Substitutions in a nanobody modelled against NusG

Our target is the bacterial transcription termination/antitermination protein NusG: MRWYVLHTMSGFEDKVAQTLEHMKEHGQLNDEIDRIVVPCELKLESVKGKKRTVRRKMYPGYVLVHMLLTNENQMKLKRVQGVIGFIGSANAPQPLSQSEADAIFRRMESEEPVLETSYQVNDTVKVLSGPFTEAIGKVKEIDAERRKVKILISLFGRDTQLELDFDQIEPFAPEEQKAAQT

Our starting binder is a 125-residue nanobody: QVQLQESGGGLVQAGGSLRLSCAASGGTFSNYSMGWFRQAPGKEREFVAASGWYRGKTYYADSVRGRFTISRDNAKNTVYLEMNSLKPEDTAVYYCAAIRWFNPGSPTEEVYDFWGQGTQVTVSS

Predicted starting complex, target first:
């Protein structure tokens, strides 16, 4: 059994996970689909000078499923409302590597504050979470009011636009300018 | 949805021991971080101990470290709190709590989504 990635409609991650858990509890999923996870983390957010703990999805639009890859299991999951499909090559879902899965779950168990920083469109940034740590992407949109950015990265072997919080990324500076030191 | 039921509370002499159990039903138990909280009369509910969902990392309040042990049995869908060297100040209603997927190390009760009804522990002098 391996970890696979479901692509869901935006905002349907929790609904999809709940539907799958309900199916599991009622015997509609056998032991071949045994865990469903929405990658989430706790973050500190400063609002009007007060810090509070908030819940953030690490990868909006994605749900992780630990399962045996069969045609039946794929069809069961694809029928769930809000599921677009599996991440992978055409006609073949691609599993996460063990290191990718482990890094995601380790980050979900830890809580470390990430300092806020300012971003602009076309900034190059590095992703700070999971096996996607070190991924380099380009900022496409910024929602400063909601403290969200959309970036383009290679995710699961595909070019993907992610919506992330400001604290899930950091600036990535070209080394040649740093080395030149005026 | 997960439902939680505590058991094992009661009256014990100071210096004694109790073992609390929290049985979970519904949901996939291995996806939940489990915690214990307690509330003494006239006081706010306070964190006691927690066990993480992914690797079972344990966390303890300073007031119970070394005396209490949290453990979990995923096969039985149960989390335990072994309480040793009990003191009268440990007298409280003890609550089991759960949150799916998130780090259990937060001492704040706000983080936990699911709660049991509580079990009374009374430590007499």
């Amino acid at each position: 059994m391996r970890w696979y990635v479901l692509h869901t409609m935006s905002g349907f991650e929790d609904k999809v996970a709940q539907t799958l858990e309900h199916m599991k509890e009622h015997g509609q999923l056998n032991d071949e689909i045994d865990r469903i996870v929405v990658p989430c983390e706790l973050k500190l957010e400063s609002v009007k000078g007060k810090k509070r703990t908030v819940r953030r999805k690490m990868y909006p639009g994605y749900v992780l499923v630990h399962m045996l890859l069969t045609n039946e299991n794929q069809m069961k999951l694809k029928r769930v409302q809000g599921v677009i499909g599996f991440i992978g090559s055409a006609n073949a879902p691609q599993p996460l590597s063990q290191s990718e899965a482990d890094a995601i779950f380790r980050r979900m168990e830890s809580e470390e504050p990430v300092l806020e920083t300012s971003y602009q469109v076309n900034d190059t940034v590095k992703v700070l979470s999971g096996p996607f740590t070190e991924a380099i992407g380009k900022v496409k949109e910024i929602d400063a009011e909601r403290r969200k950015v959309k970036i383009l990265i290679s995710l699961f072997g595909r070019d993907t636009q992610l919506e992330l919080d400001f604290d899930q990324i950091e600036p990535f500076a070209p080394e040649e300018q740093k080395a030149a030191q005026t | 949805q997960v439902q939680l039921q505590e058991s094992g509370g009661g009256l014990v002499q100071a210096g004694g021991s109790l073992r609390l159990s929290c049985a979970a039903s519904g949901g996939t138990f291995s996806n939940y971080s489990m915690g214990w909280f307690r509330q003494a009369p006239g006081k706010e509910r306070e964190f006691v101990a927690a066990s993480g969902w992914y690797r079972g990392k344990t966390y303890y309040a300073d007031s119970v470290r070394g005396r209490f042990t949290i453990s979990r049995d995923n096969a039985k869908n149960t989390v335990y709190l072994e309480m040793n060297s009990l003191k009268p100040e440990d007298t409280a209603v003890y609550y089991c709590a759960a949150i799916r997927w998130f780090n259990p190390g937060s001492p704040t009760e706000e983080v936990y989504d699911f709660w049991g009804q509580g079990t009374q522990v009374t430590v007499s002098s």

Numbering runs sequentially along each chain, with no antibody scheme. Every structure and effect on binding here is computed rather than measured.

Let's begin with the site. The binder's CDR1 loop meets target Glu21, Glu25 and Arg35. CDR2 lies against the target helix carrying Asp102, Phe105 and Glu109, while CDR3 reaches from target Ile36 and Val38 to Leu42, Arg55 and Met108. Both chains have an Arg55, so keep them apart.

1. We start with Asn103→Glu, whose affinity is estimated to be far lower than that of the running best, our starting design. In CDR3, the asparagine hydrogen-bonds to the backbone of target Met108 and Glu109. The variant cannot be placed reliably, so we can only infer that glutamate fits this helix end less well.

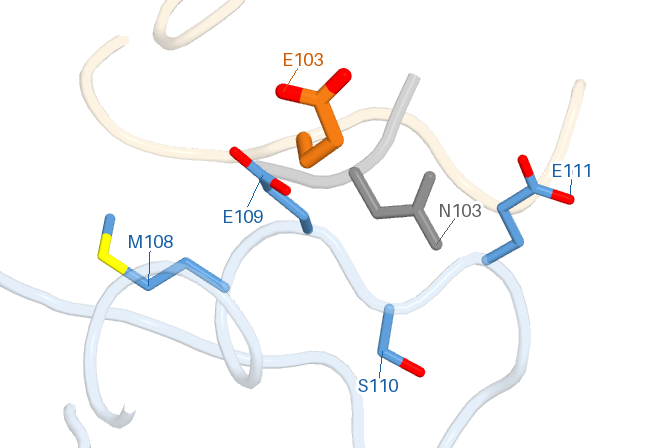
Asn103→Glu, with the old side chain in gray, the new one in orange and target Met108 through Glu111 in blue. Only one of the repeated predictions is pictured each time, with dashes for its possible hydrogen bonds; the text goes by what most predictions agree on, which may be fewer bonds.

2. Under Phe102→Arg, interaction with the target is predicted to be strongly disfavoured. This CDR3 ring rests against target Cys40, Glu41, Leu42 and Arg55. No dependable pose emerges for the variant, but a positive charge plausibly suits neither the nonpolar surface nor the target's arginine.

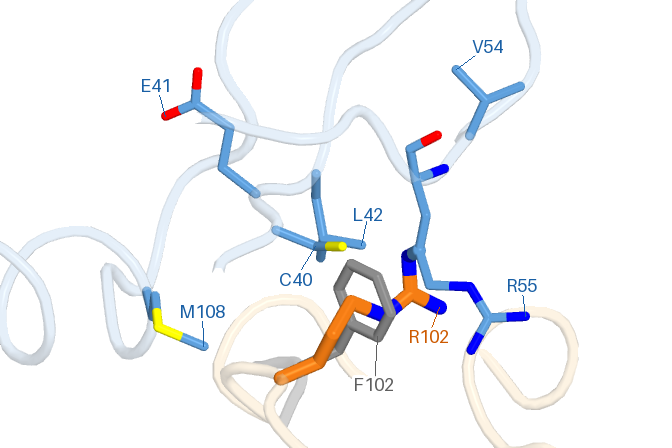
Phe102→Arg beside target Cys40, Glu41, Leu42 and Arg55.

3. Predicted affinity after Asn103→His + Asp113→Trp stands below that of the running best. These CDR3 substitutions replace both the asparagine at the helix end and the aspartate that forms a salt bridge with target Arg55. The new arrangement is uncertain, and either could be responsible.

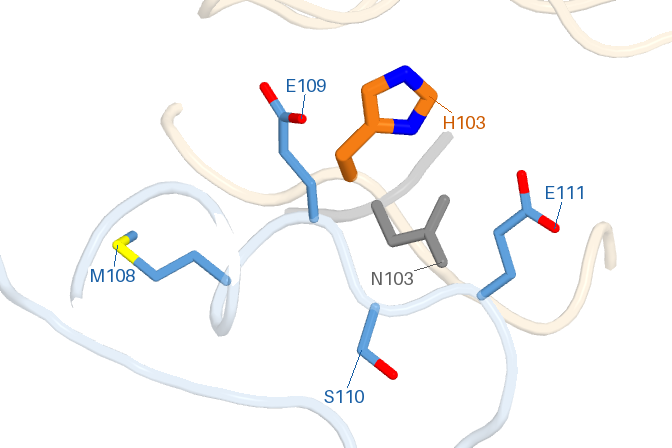
Asn103→His beside target Met108 through Glu111.

4. The Tyr54→Val variant's affinity is estimated to be lower than that of the running best. In CDR2, tyrosine hydrogen-bonds to target Asp102 and leans on Phe105 and Glu109. Valine's placement is unresolved, though it presumably misses the ring's reach and its hydroxyl.

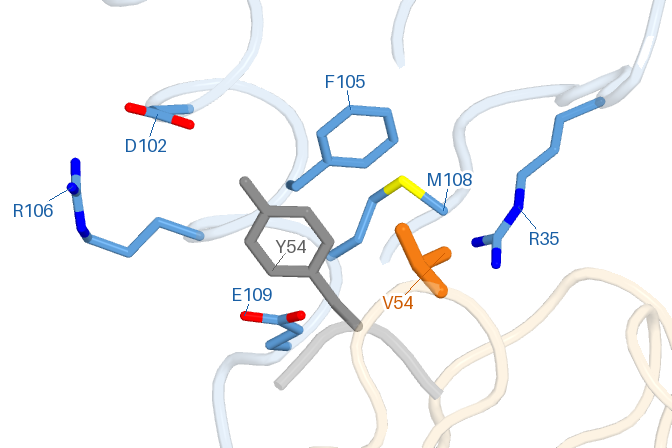
Tyr54→Val among target Asp102, Phe105 and Glu109.

5. With Asn31→Lys, binding is expected to be heavily disfavoured. This CDR1 asparagine hydrogen-bonds to target Glu21, Arg35 and the Ile36 backbone. An amide both donates and accepts hydrogen bonds, whereas lysine's amine only donates. That may explain the loss, although we have no trustworthy pose.

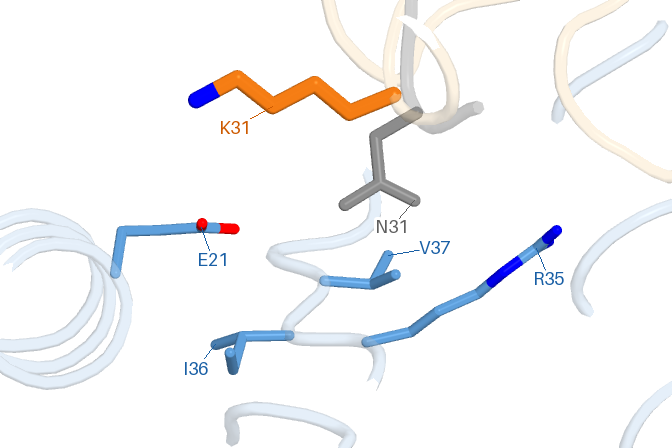
Asn31→Lys near target Glu21, Arg35 and Ile36.

6. Computed affinity after Gly27→Phe falls below that of the running best. The CDR1 glycine hydrogen-bonds through its backbone to target Glu25. The variant's position is uncertain, so contacts cannot tell us why the ring fares poorly.

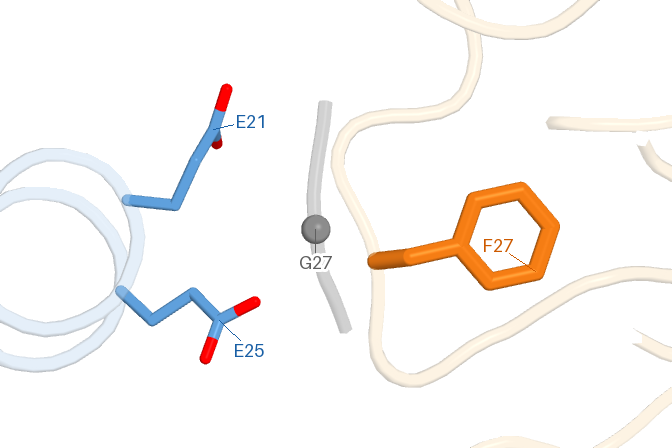
Gly27→Phe near target Glu21 and Glu25.

7. The Gly27→Ser + Phe102→Leu variant's affinity is estimated to be close to that of the running best. Serine loses the backbone bond and only grazes target Glu25, while leucine keeps the ring's neighbours. Binder Lys57 and Tyr59 also gain contact with target Glu111. Leucine seems an acceptable hydrophobic replacement, though gains and losses may cancel. We keep the starting design.

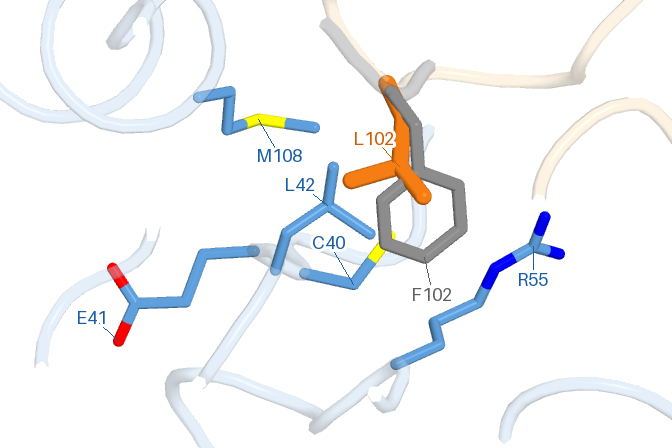
Phe102→Leu beside target Cys40, Glu41, Leu42 and Arg55.

8. Under Arg55→Asp + Phe102→Val, interaction is predicted to be disfavoured. Binder Arg55, in CDR2, makes a backbone hydrogen bond to target Glu109 but sits near the like charge of Arg106. Aspartate might relieve that repulsion yet repel nearby acids, and valine may underfill the patch by target Leu42. With paired substitutions and no reliable pose, the cause stays open.

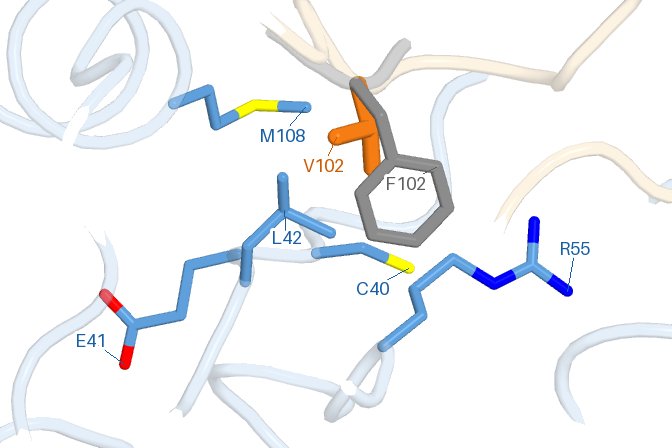
Phe102→Val beside target Cys40, Leu42 and Arg55.

9. Predicted affinity after Pro104→Arg stands above that of the running best. The CDR3 proline has no lasting target contact, whereas arginine lies against target Glu109 and hydrogen-bonds to the Ser110 backbone. A long, positive side chain plausibly suits this acidic stretch. Elsewhere, binder Thr28 gains contacts, while Asn31 loses its hydrogen bonds to target Glu21 and Arg35. We carry Arg104 forward.

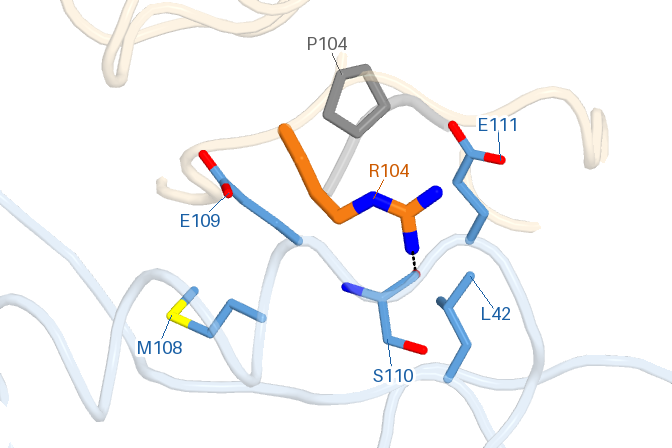
Pro104→Arg near target Glu109 and Ser110, with the old binder laid onto the new pose.

10. For Thr28→Asn + Val111→Glu, estimated affinity is close to that of the running best. The pose shifts, and CDR1 residue 28 leaves target Glu21 and Lys24 to hydrogen-bond with the Asp34 backbone. In CDR3, residue 111 exchanges packing against target Arg55 for a backbone hydrogen bond. The trade appears even, and we keep neither substitution.

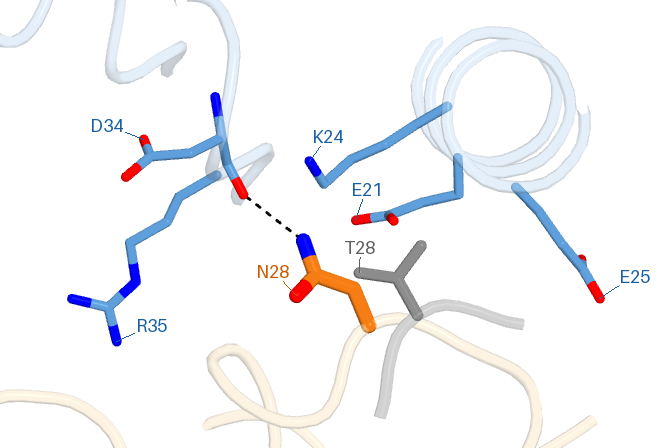
Thr28→Asn among target Glu21, Lys24 and Asp34.

11. Under Ser30→Ile, interaction is predicted to be favoured. This CDR1 position retains its backbone hydrogen bond to target Arg35, and isoleucine now nestles against Asp34 and Arg35. Even charged residues offer carbon surface, and covering it probably explains the gain. Ile30 joins the running best.

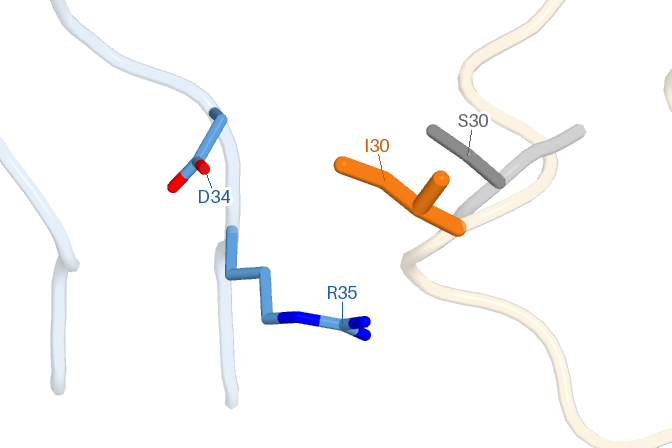
Ser30→Ile beside target Asp34 and Arg35.

12. Modelled affinity after Arg100→Val stands far below that of the running best. The CDR3 arginine makes a backbone hydrogen bond to target Arg55, which valine scarcely reaches, and binder Trp53 loses contact with target Trp3. Valine has the same backbone groups, so its branched side chain may be altering the loop's shape.

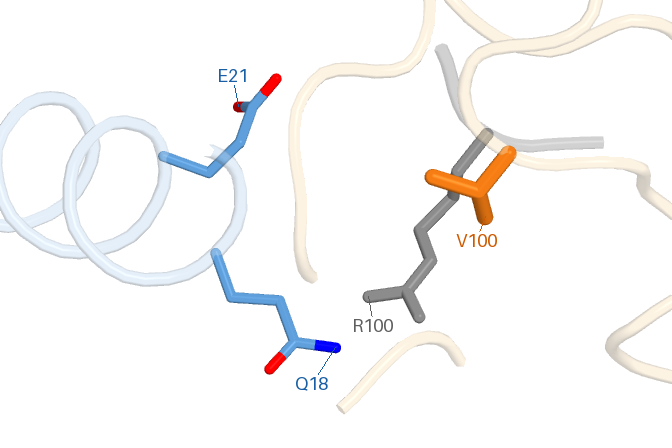
Arg100→Val near target Gln18 and Glu21.

13. The Gly27→Arg + Thr28→Asn variant's affinity is estimated to be higher than that of the running best. Arginine keeps the backbone bond to target Glu25, adds another to Lys24 and forms a salt bridge with Asp31. Asparagine, like threonine, engages target Glu21, but trades contact with Lys24 for a hydrogen bond to Glu25. Both seem suited to this acidic edge. We carry them forward together, without crediting either alone.

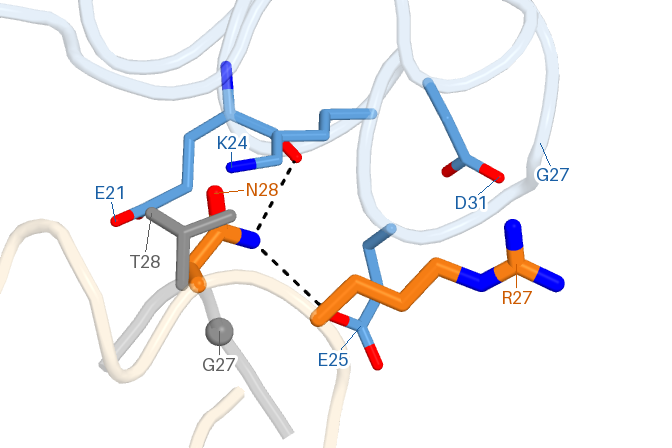
Gly27→Arg + Thr28→Asn among target Glu21, Lys24, Glu25 and Asp31.

14. With Trp101→Val, binding is expected to be disfavoured. The CDR3 tryptophan spans target Asp14, Ala17, Gln18 and Ile36 through Val38. Valine preserves the backbone bond to Val38, but its packing shrinks to Ala17, Glu21 and Ile36. The ring's breadth appears to matter.

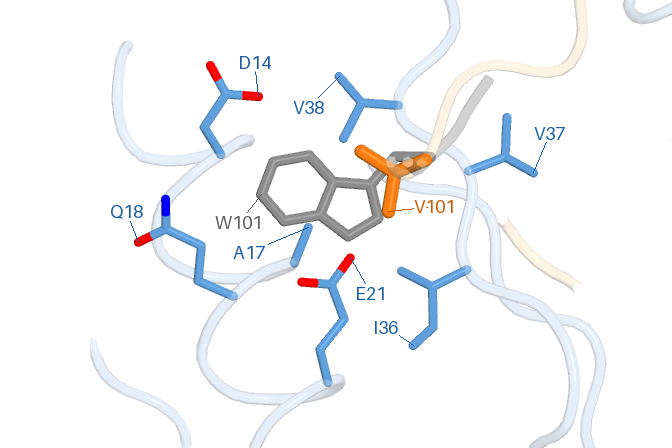
Trp101→Val among target Asp14, Ala17, Gln18, Ile36 and Val38.

15. Computed affinity after Asn103→Ile lies far below that of the running best. By now the asparagine hydrogen-bonds to the target Phe105 backbone and touches Met108. Isoleucine meets only Glu109, and binder Asn31 loses its hold on target Ile36, although new contacts form elsewhere. Taken with glutamate and, less cleanly, histidine, this suggests a need for a compact, neutral amide.

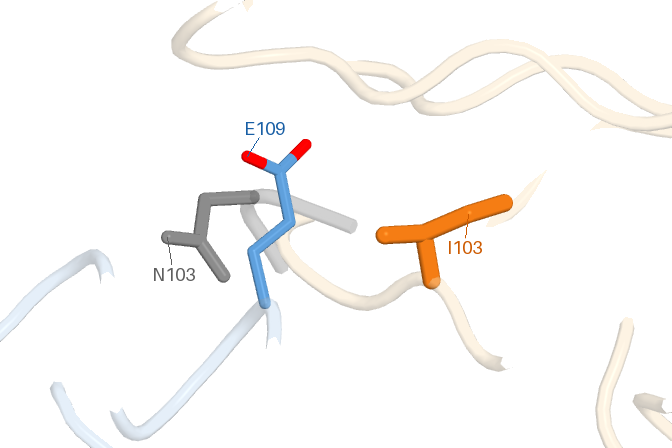
Asn103→Ile beside target Glu109, with the old binder laid onto the new pose.

16. The Arg55→Phe + Asp113→Leu variant's affinity is estimated to be far lower than that of the running best. Phenylalanine spreads over target Asp102, Phe105, Arg106 and Glu109, but forfeits the salt bridge that arginine now makes with Glu109. Leucine loses the bridge to target Arg55 and hardly meets it. Added packing apparently cannot replace these charge pairs, though we cannot separate their contributions.

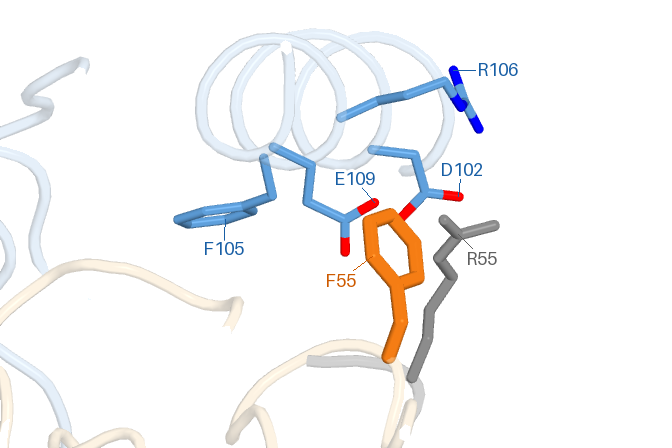
Binder Arg55→Phe beside target Asp102, Phe105, Arg106 and Glu109.

The best design overall comes from trial 13 and carries Gly27→Arg + Thr28→Asn + Ser30→Ile + Pro104→Arg. Its interface is modelled with confidence, and it is predicted to bind far better than the start.

Here is its sequence: QVQLQESGGGLVQAGGSLRLSCAASGRNFINYSMGWFRQAPGKEREFVAASGWYRGKTYYADSVRGRFTISRDNAKNTVYLEMNSLKPEDTAVYYCAAIRWFNRGSPTEEVYDFWGQGTQVTVSS

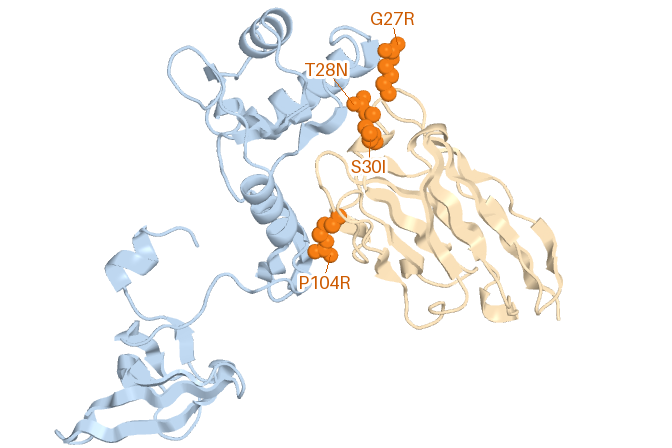
The final complex, with the target pale blue, the binder pale orange and side chains that differ from the start as orange spheres.

So what does NusG want from a binder? The predictions favour broad side chains at the centre: Trp101 across target Ala17 and Val38, Trp53 and Tyr54 against target Phe105, and phenylalanine, or perhaps leucine, at binder position 102. They favour asparagines at 31 and 103, both bonding to target backbone. Around these, they favour complementary charges, with binder Arg55, Arg100 and Asp113 pairing with target Glu109, Glu21 and Arg55 respectively.

The predicted gains come at the edges, from isoleucine at 30, arginine at 104, and Arg27 together with Asn28. What the predictions discourage is shrinking binder Tyr54, Arg100 or Trp101 to valine, putting positive charge at 31 or 102, placing phenylalanine at 27, replacing Asn103, or exchanging the charges at 55 and 113 together for hydrophobic side chains.